Client: A glutamate on a target loop sits ringed by polar side chains from my nanobody. The target is a putative enzyme related to lactoylglutathione lyase, from a Methanofollis species.

Target: MPTVTWFEIPAADTGRAKKFYQSLFGWKVRPFPAEFKEDFWMVETGGEVGGDLFRREAPDQQMMIYIDVPSIEAYLQRVVDLGGQVLTGKTEVPGMGFLAVCEDTEKNRFGLWEGAGGSGE

Starting binder: DVQLVESGGGVVQPGGSLRLSCVASGYSIKIFSMGWYRQAPGKEREKVAHITALGSTTYADSAKGRFTISRDESKNTVYLQMNSLRPEDTAAYYCRARLLYGGFIYWGQGTLVTVSS

Predicted complex (target, then binder):
Amino acid sequence: MPTVTWFEIPAADTGRAKKFYQSLFGWKVRPFPAEFKEDFWMVETGGEVGGDLFRREAPDQQMMIYIDVPSIEAYLQRVVDLGGQVLTGKTEVPGMGFLAVCEDTEKNRFGLWEGAGGSGE
Amino acid sequence: DVQLVESGGGVVQPGGSLRLSCVASGYSIKIFSMGWYRQAPGKEREKVAHITALGSTTYADSAKGRFTISRDESKNTVYLQMNSLRPEDTAAYYCRARLLYGGFIYWGQGTLVTVSS
């Protein structure tokens, strides 16, 4: 069944946000492995779902979740039928799967993910 | 893998203009938050402009009013229009793409911009 598979946390100051989440929840916030310093962090919660913490790129960016679904095409139709909107349609991430970005009836943005092998296989 | 190839750099006099292009291959730019960064000699790499996957734009104070970031999904390309160029704009300019899912960032190789009289 569809479940949250990834989350993203935007922050104006990622160091401040890192300290906050590490102190509050004991999350592990690790630097992104890159050839040079990035203001981008991998977040481990101790469970199956992880995420990233990134420097806010636009003022309207908010926390965002991605839901693993068996078929983005089917779920995009259901989003529209239920009164939501499709902001970015089904788009391939070669070698990994597909994603889409939606807006619910409350103007919250969320993502859909379909893995290359499909959920439940 | 995604590849980002910048072009459009060169030598220009103060007050001149340049248009940088960043062509992405492998992945659609629909799923990236794109940006331009620059690194001047002896300085750290700094943000110039961002354009999110949904079209929101932001600019560094040094670029605001002079530079415009835009994208063309049909050409899988992001642009930086640079007007009223100054000697302090001299730098290597890099295209950056952040994938919306999974914690991936990609960089181009850079294009040189030199503003001198």

Consultant: That is target Glu57, salt-bridged to binder Arg96 and Arg98. All structures and outcomes here are computed, with nothing measured. Each trial alters the template, meaning the best binder so far.

Client: The first trial combines Ile31Asn and His50Arg. In CDR1, Ile31 rests against target Thr91, Val93 and Leu99; in CDR2, His50 meets target Glu57.

Consultant: The pair underperforms badly in silico, with no reliable placement on the target. Asparagine may be too polar for that patch, or arginine too long; their effects cannot be separated.

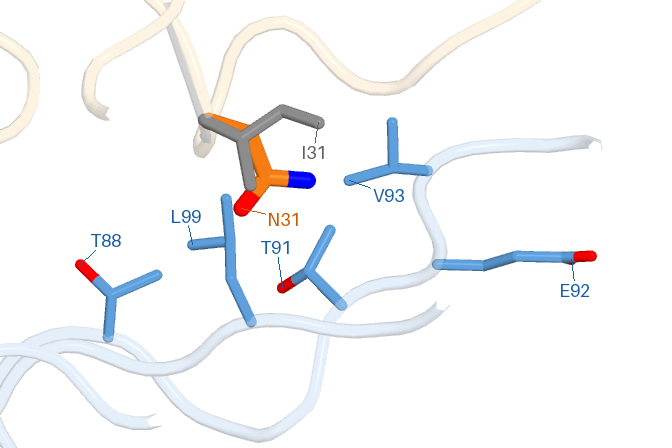
Ile31Asn overlaid on the template's pose near target Val93 and Leu99, with the old side chain gray, the new orange and target residues blue. The close-ups each come from a single predicted structure, whose polar contacts are dashed; only those that persist from model to model count as bonds in the text.

Client: What about Leu54Tyr with Leu99Met? CDR2's Leu54 lies against target Leu87 and Arg109, while the binder's own Leu99, in CDR3, grazes target Glu8 and Val93.

Consultant: Together they are expected to hurt greatly. No convincing complex emerges. Perhaps a rigid ring fits poorly where leucine sat, though methionine could also be responsible.

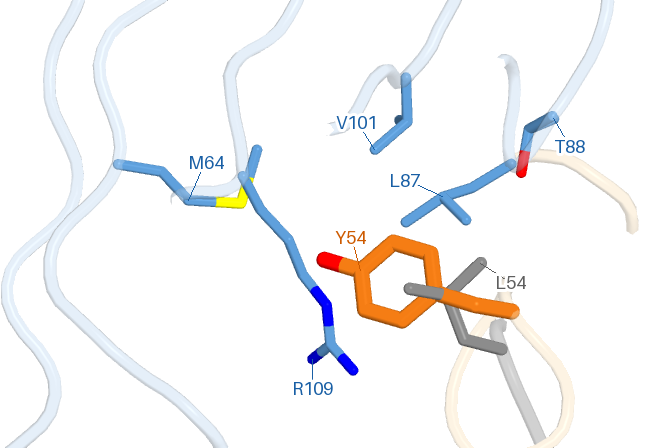
Leu54Tyr beside target Leu87 and Arg109.

Client: And Tyr101Gln alone? This CDR3 tyrosine hydrogen-bonds to target Thr5 and nestles among target Trp6, Tyr66 and Trp113.

Consultant: It underperforms severely in silico, leaving the binding mode uncertain. Glutamine can still form hydrogen bonds, so the likely loss is the ring that fills this aromatic cluster.

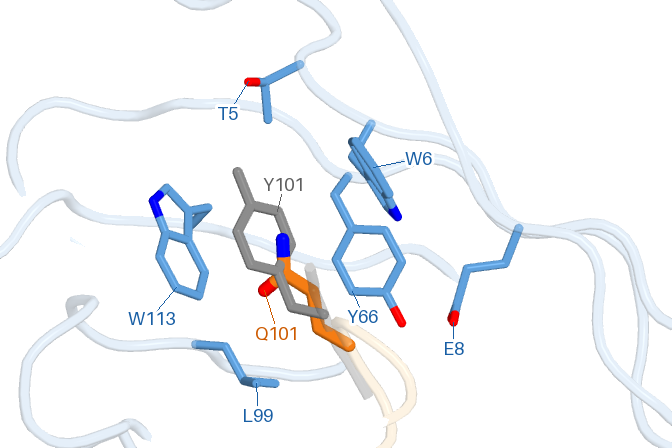
Tyr101Gln among target Trp6, Tyr66 and Trp113.

Client: Next come Tyr27Asp and Phe104Trp. CDR1's Tyr27 covers target Val93 and Pro94, hydrogen-bonding to the proline's backbone; CDR3's Phe104 touches target Met96.

Consultant: That combination is expected to hurt a lot, and it yields no trustworthy contacts. Aspartate plausibly suits a nonpolar surface poorly, and tryptophan may add unwelcome bulk.

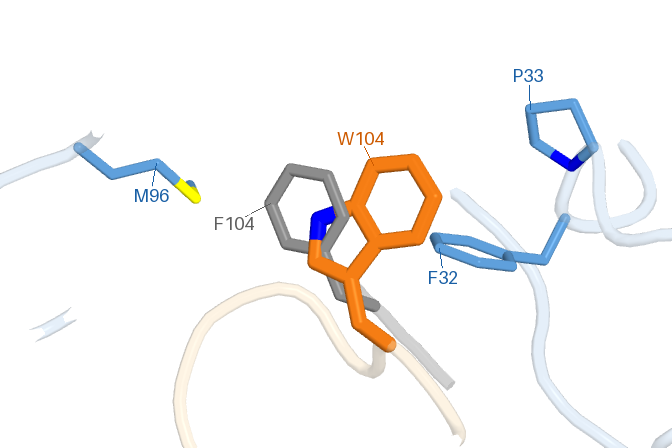
Phe104Trp near target Phe32 and Met96.

Client: How do Leu54Glu and Leu100Glu fare? Leu54 contacts target Leu87 and Arg109, and CDR3's Leu100 hydrogen-bonds through its backbone to target Tyr66.

Consultant: In silico they underperform by a wide margin, without a settled pose. Although glutamate could pair with target Arg109, added negative charge may be costly at an already acidic site.

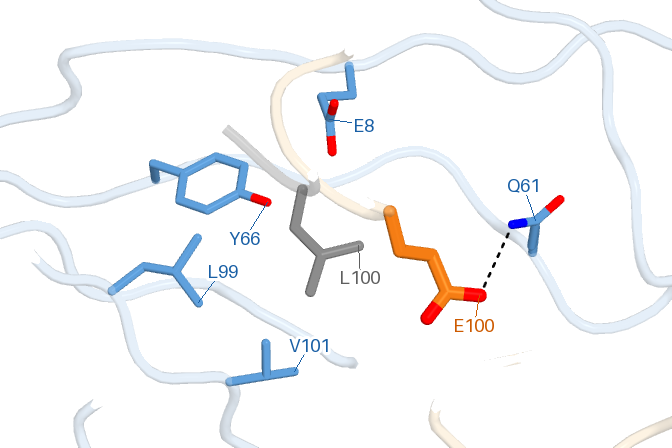
Leu100Glu near target Glu8, Tyr66 and Leu99.

Client: Suppose Ile31Phe accompanies Leu100Thr. Ile31 sits on the patch around target Val93, and Leu100 has that backbone bond to target Tyr66.

Consultant: This is expected to hurt substantially. The binder cannot be placed with confidence. Phenylalanine might overfill the patch, or threonine's branching might distort CDR3.

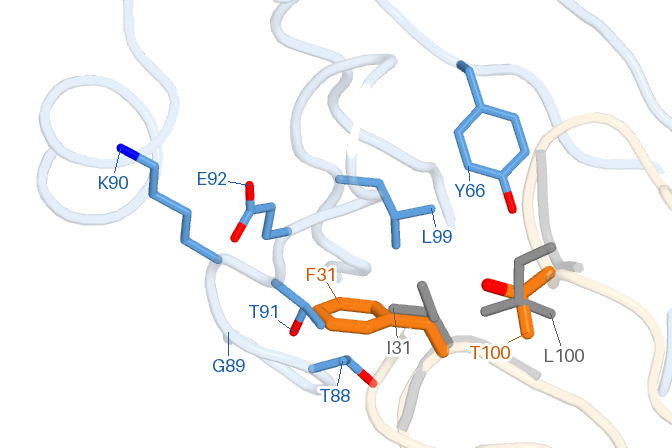
Ile31Phe and Leu100Thr overlaid on the template's pose near target Tyr66, Thr91 and Leu99.

Client: What of Ser56Gly? That CDR2 serine hydrogen-bonds to target Asp60.

Consultant: The change underperforms sharply in silico and gives no dependable pose. Glycine removes the hydroxyl and loosens the backbone, either of which could unsettle the loop.

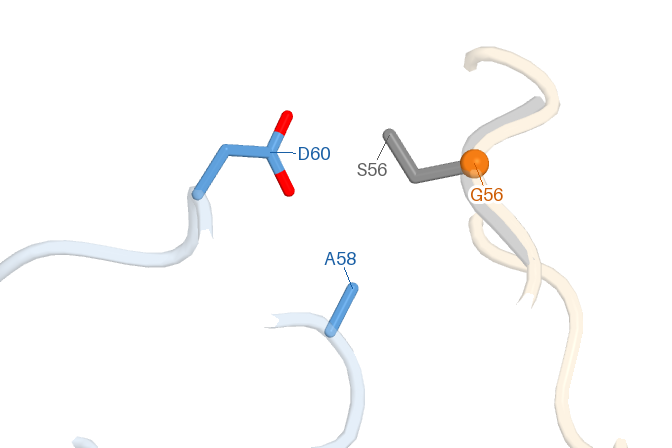
Ser56Gly overlaid on the template's pose beside target Ala58 and Asp60.

Client: And Gly102Arg, where CDR3 only brushes target Trp6 and Met42?

Consultant: It outperforms the starting design in silico and becomes the template. Arginine lies against target Trp6. Binder Leu100 gains packing on target Leu99 but loses its backbone bond, Tyr101 switches its hydrogen bond from target Thr5 to Trp113, and Phe104 moves from target Met96 to Phe32. The benefit may reflect this rearrangement more than arginine's own contact.

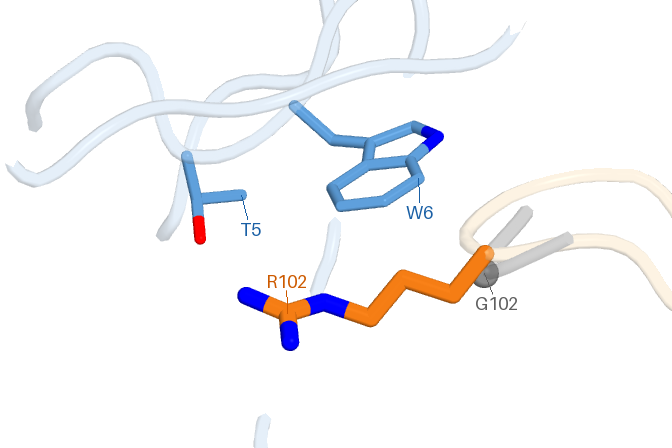
Gly102Arg beside target Thr5 and Trp6.

Client: On that template, what does Ser56Tyr do? It replaces the serine bonded to target Asp60.

Consultant: It is expected to hurt. Tyrosine leans on target Ala58 instead, and binder Tyr101 loses its hydrogen bond. Gains elsewhere, including a salt bridge from binder Arg96 to target Glu38, do not compensate. Taken with glycine's result, this suggests that target Asp60 favors a short hydrogen-bond donor.

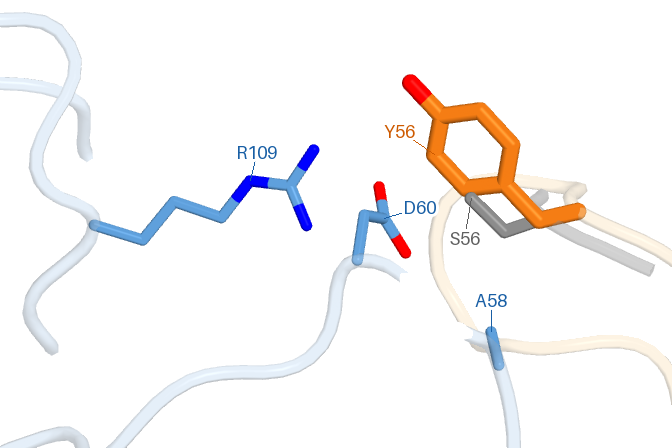
Ser56Tyr near target Ala58 and Asp60.

Client: Then Gly103Arg? This CDR3 glycine skims target Phe32, Phe40 and Asp52.

Consultant: In silico it underperforms heavily, with no credible docked arrangement. Despite the nearby aspartate, there is probably too little room for arginine.

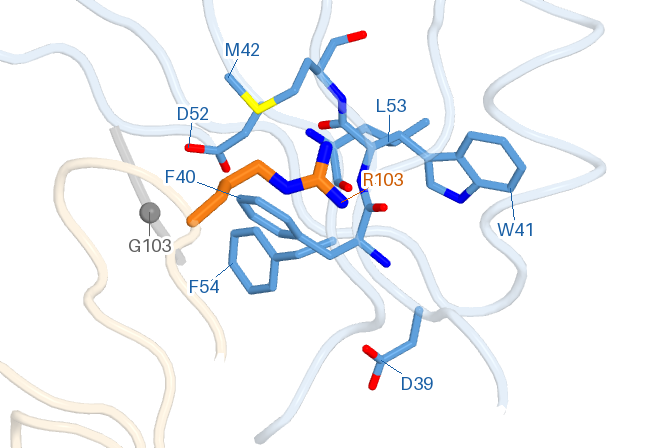
Gly103Arg overlaid on the template's pose near target Phe40 and Asp52.

Client: Consider Thr58Ser in CDR2. The threonine hydrogen-bonds to the backbone of target Glu57 and touches target Ala58.

Consultant: This change is expected to help, and it joins Arg102 in the template. Serine keeps the backbone bond and gives up the Ala58 contact, while binder Tyr101 loses its bond to target Trp113. The hydroxyl seems sufficient, but these contacts do not explain the gain.

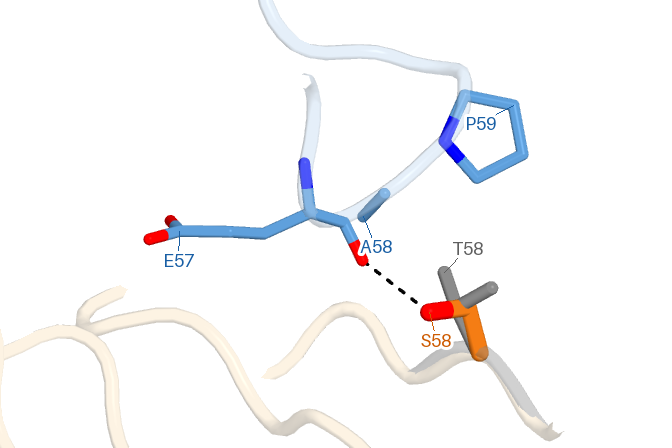
Thr58Ser beside target Glu57 and Ala58.

Client: What happens with Leu54Tyr plus Gly103Phe? Leu54 meets target Leu87 and Arg109; Gly103 lightly contacts target Glu8, Phe40 and Asp52.

Consultant: The variant greatly underperforms in silico, and its placement is unresolved. Both positions have now fared poorly twice with larger residues, suggesting crowding, although Leu54Tyr has not appeared alone.

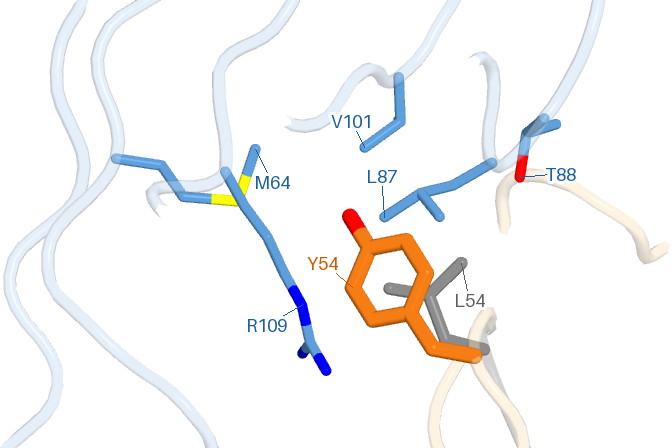
Leu54Tyr near target Leu87, Val101 and Arg109.

Client: How about Ser33Tyr with Tyr101Phe? CDR1's Ser33 hydrogen-bonds to target Glu57, and Tyr101 contacts target Thr5, Leu99 and the aromatic cluster.

Consultant: They are expected to hurt considerably. Phe101 retains the ring's contacts except target Thr5, but Tyr33 loses the bond and merely grazes target Glu8, Glu57 and Gln61. Binder Thr52 and Ile105 also come away from target Gln61 and Phe40, respectively. Position 33 looks the likelier cause, though it is not isolated.

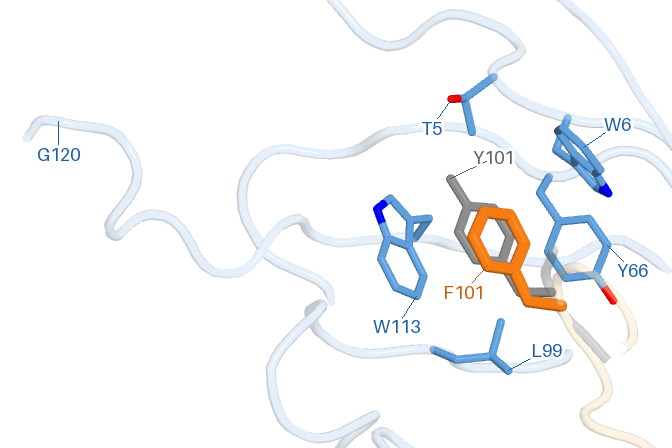
Tyr101Phe among target Trp6, Tyr66 and Trp113.

Client: What if Arg102Gly restores the glycine, removing the side chain that rests on target Trp6?

Consultant: It performs about equally in silico, so the template keeps arginine. Glycine hardly reaches target Trp6, but binder Tyr27 and Tyr101 regain hydrogen bonds to target Pro94 and Thr5, and Phe104 returns to target Met96. These may offset the lost packing; with Ser58 present, arginine appears dispensable.

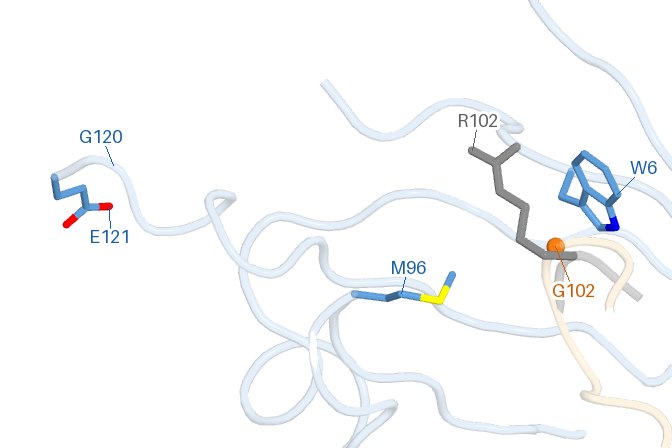
Arg102Gly near target Trp6 and Met96.

Client: How does Arg98Gln do alongside Ile105Tyr? In CDR3, Arg98 forms salt bridges with target Glu8 and Glu57 and lies against target Phe40 and Phe54; Ile105 also touches target Phe40.

Consultant: These changes are expected to hurt severely, and no clear pose results. Neutral glutamine cannot replace the two salt bridges, which is a likely cause, though tyrosine might also crowd target Phe40.

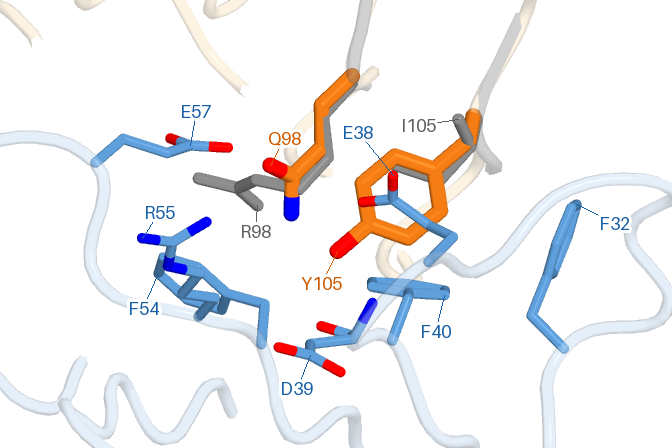
Arg98Gln and Ile105Tyr overlaid on the template's pose near target Phe40, Phe54 and Glu57.

Client: And Ala53Ser with Phe104Gly? CDR2's Ala53 has no lasting target contact, while Phe104 rests on target Phe32.

Consultant: The pair outperforms the template in silico, and both changes are kept. Ser53 makes no persistent contact either, and Gly104 only skirts target Phe32 and Phe40. The contacts leave the improvement unexplained. Glycine might relax CDR3, but neither change can take sole credit.

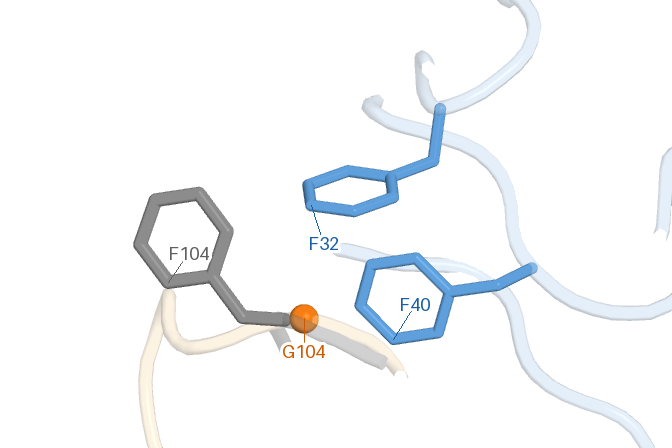
Phe104Gly near target Phe32 and Phe40.

Client: Which design comes out best overall?

Consultant: The one carrying Ala53Ser, Thr58Ser, Gly102Arg and Phe104Gly. It far outperforms the starting binder in silico, and its interface is predicted with confidence.

Final binder: DVQLVESGGGVVQPGGSLRLSCVASGYSIKIFSMGWYRQAPGKEREKVAHITSLGSTSYADSAKGRFTISRDESKNTVYLQMNSLRPEDTAAYYCRARLLYRGGIYWGQGTLVTVSS

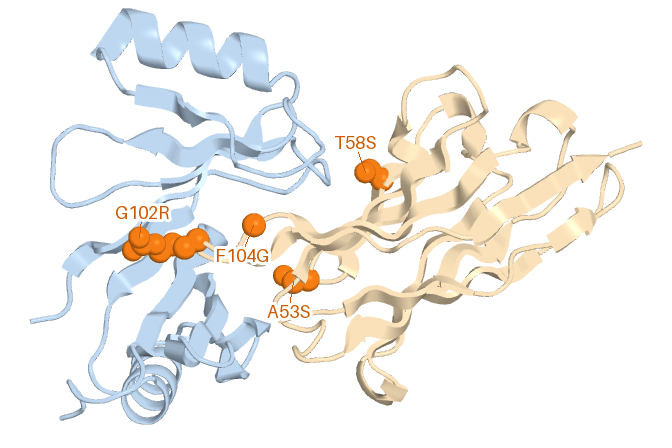
The whole final complex, with the target pale blue, the binder pale orange and the side chains that differ from the start as orange spheres.

Client: So what does this target want from a binder?

Consultant: The predictions favor positive charge and small hydroxyl groups facing its acidic residues. Binder Arg96 and Arg98 pair with target Glu57, and Arg98 also reaches target Glu8. Binder Ser33 and Ser58 hydrogen-bond to target Glu57, and Ser56 to target Asp60.

They also favor an aromatic ring at binder position 101, among target Trp6, Tyr66 and Trp113. Binder Tyr27, Ile31, Leu54 and Leu100 cover the nonpolar surface around target Leu87, Val93 and Leu99, although the evidence for these comes only from paired changes. Glycine is preferred at binder position 103, and position 104 needs no ring.

The clearest things to avoid are losing the ring at 101, replacing Ser56 and adding bulk at 103. Less certainly, the predictions argue against neutralizing Arg98, putting acidic side chains on the nonpolar surface, and introducing rings at binder positions 31, 33 or 54.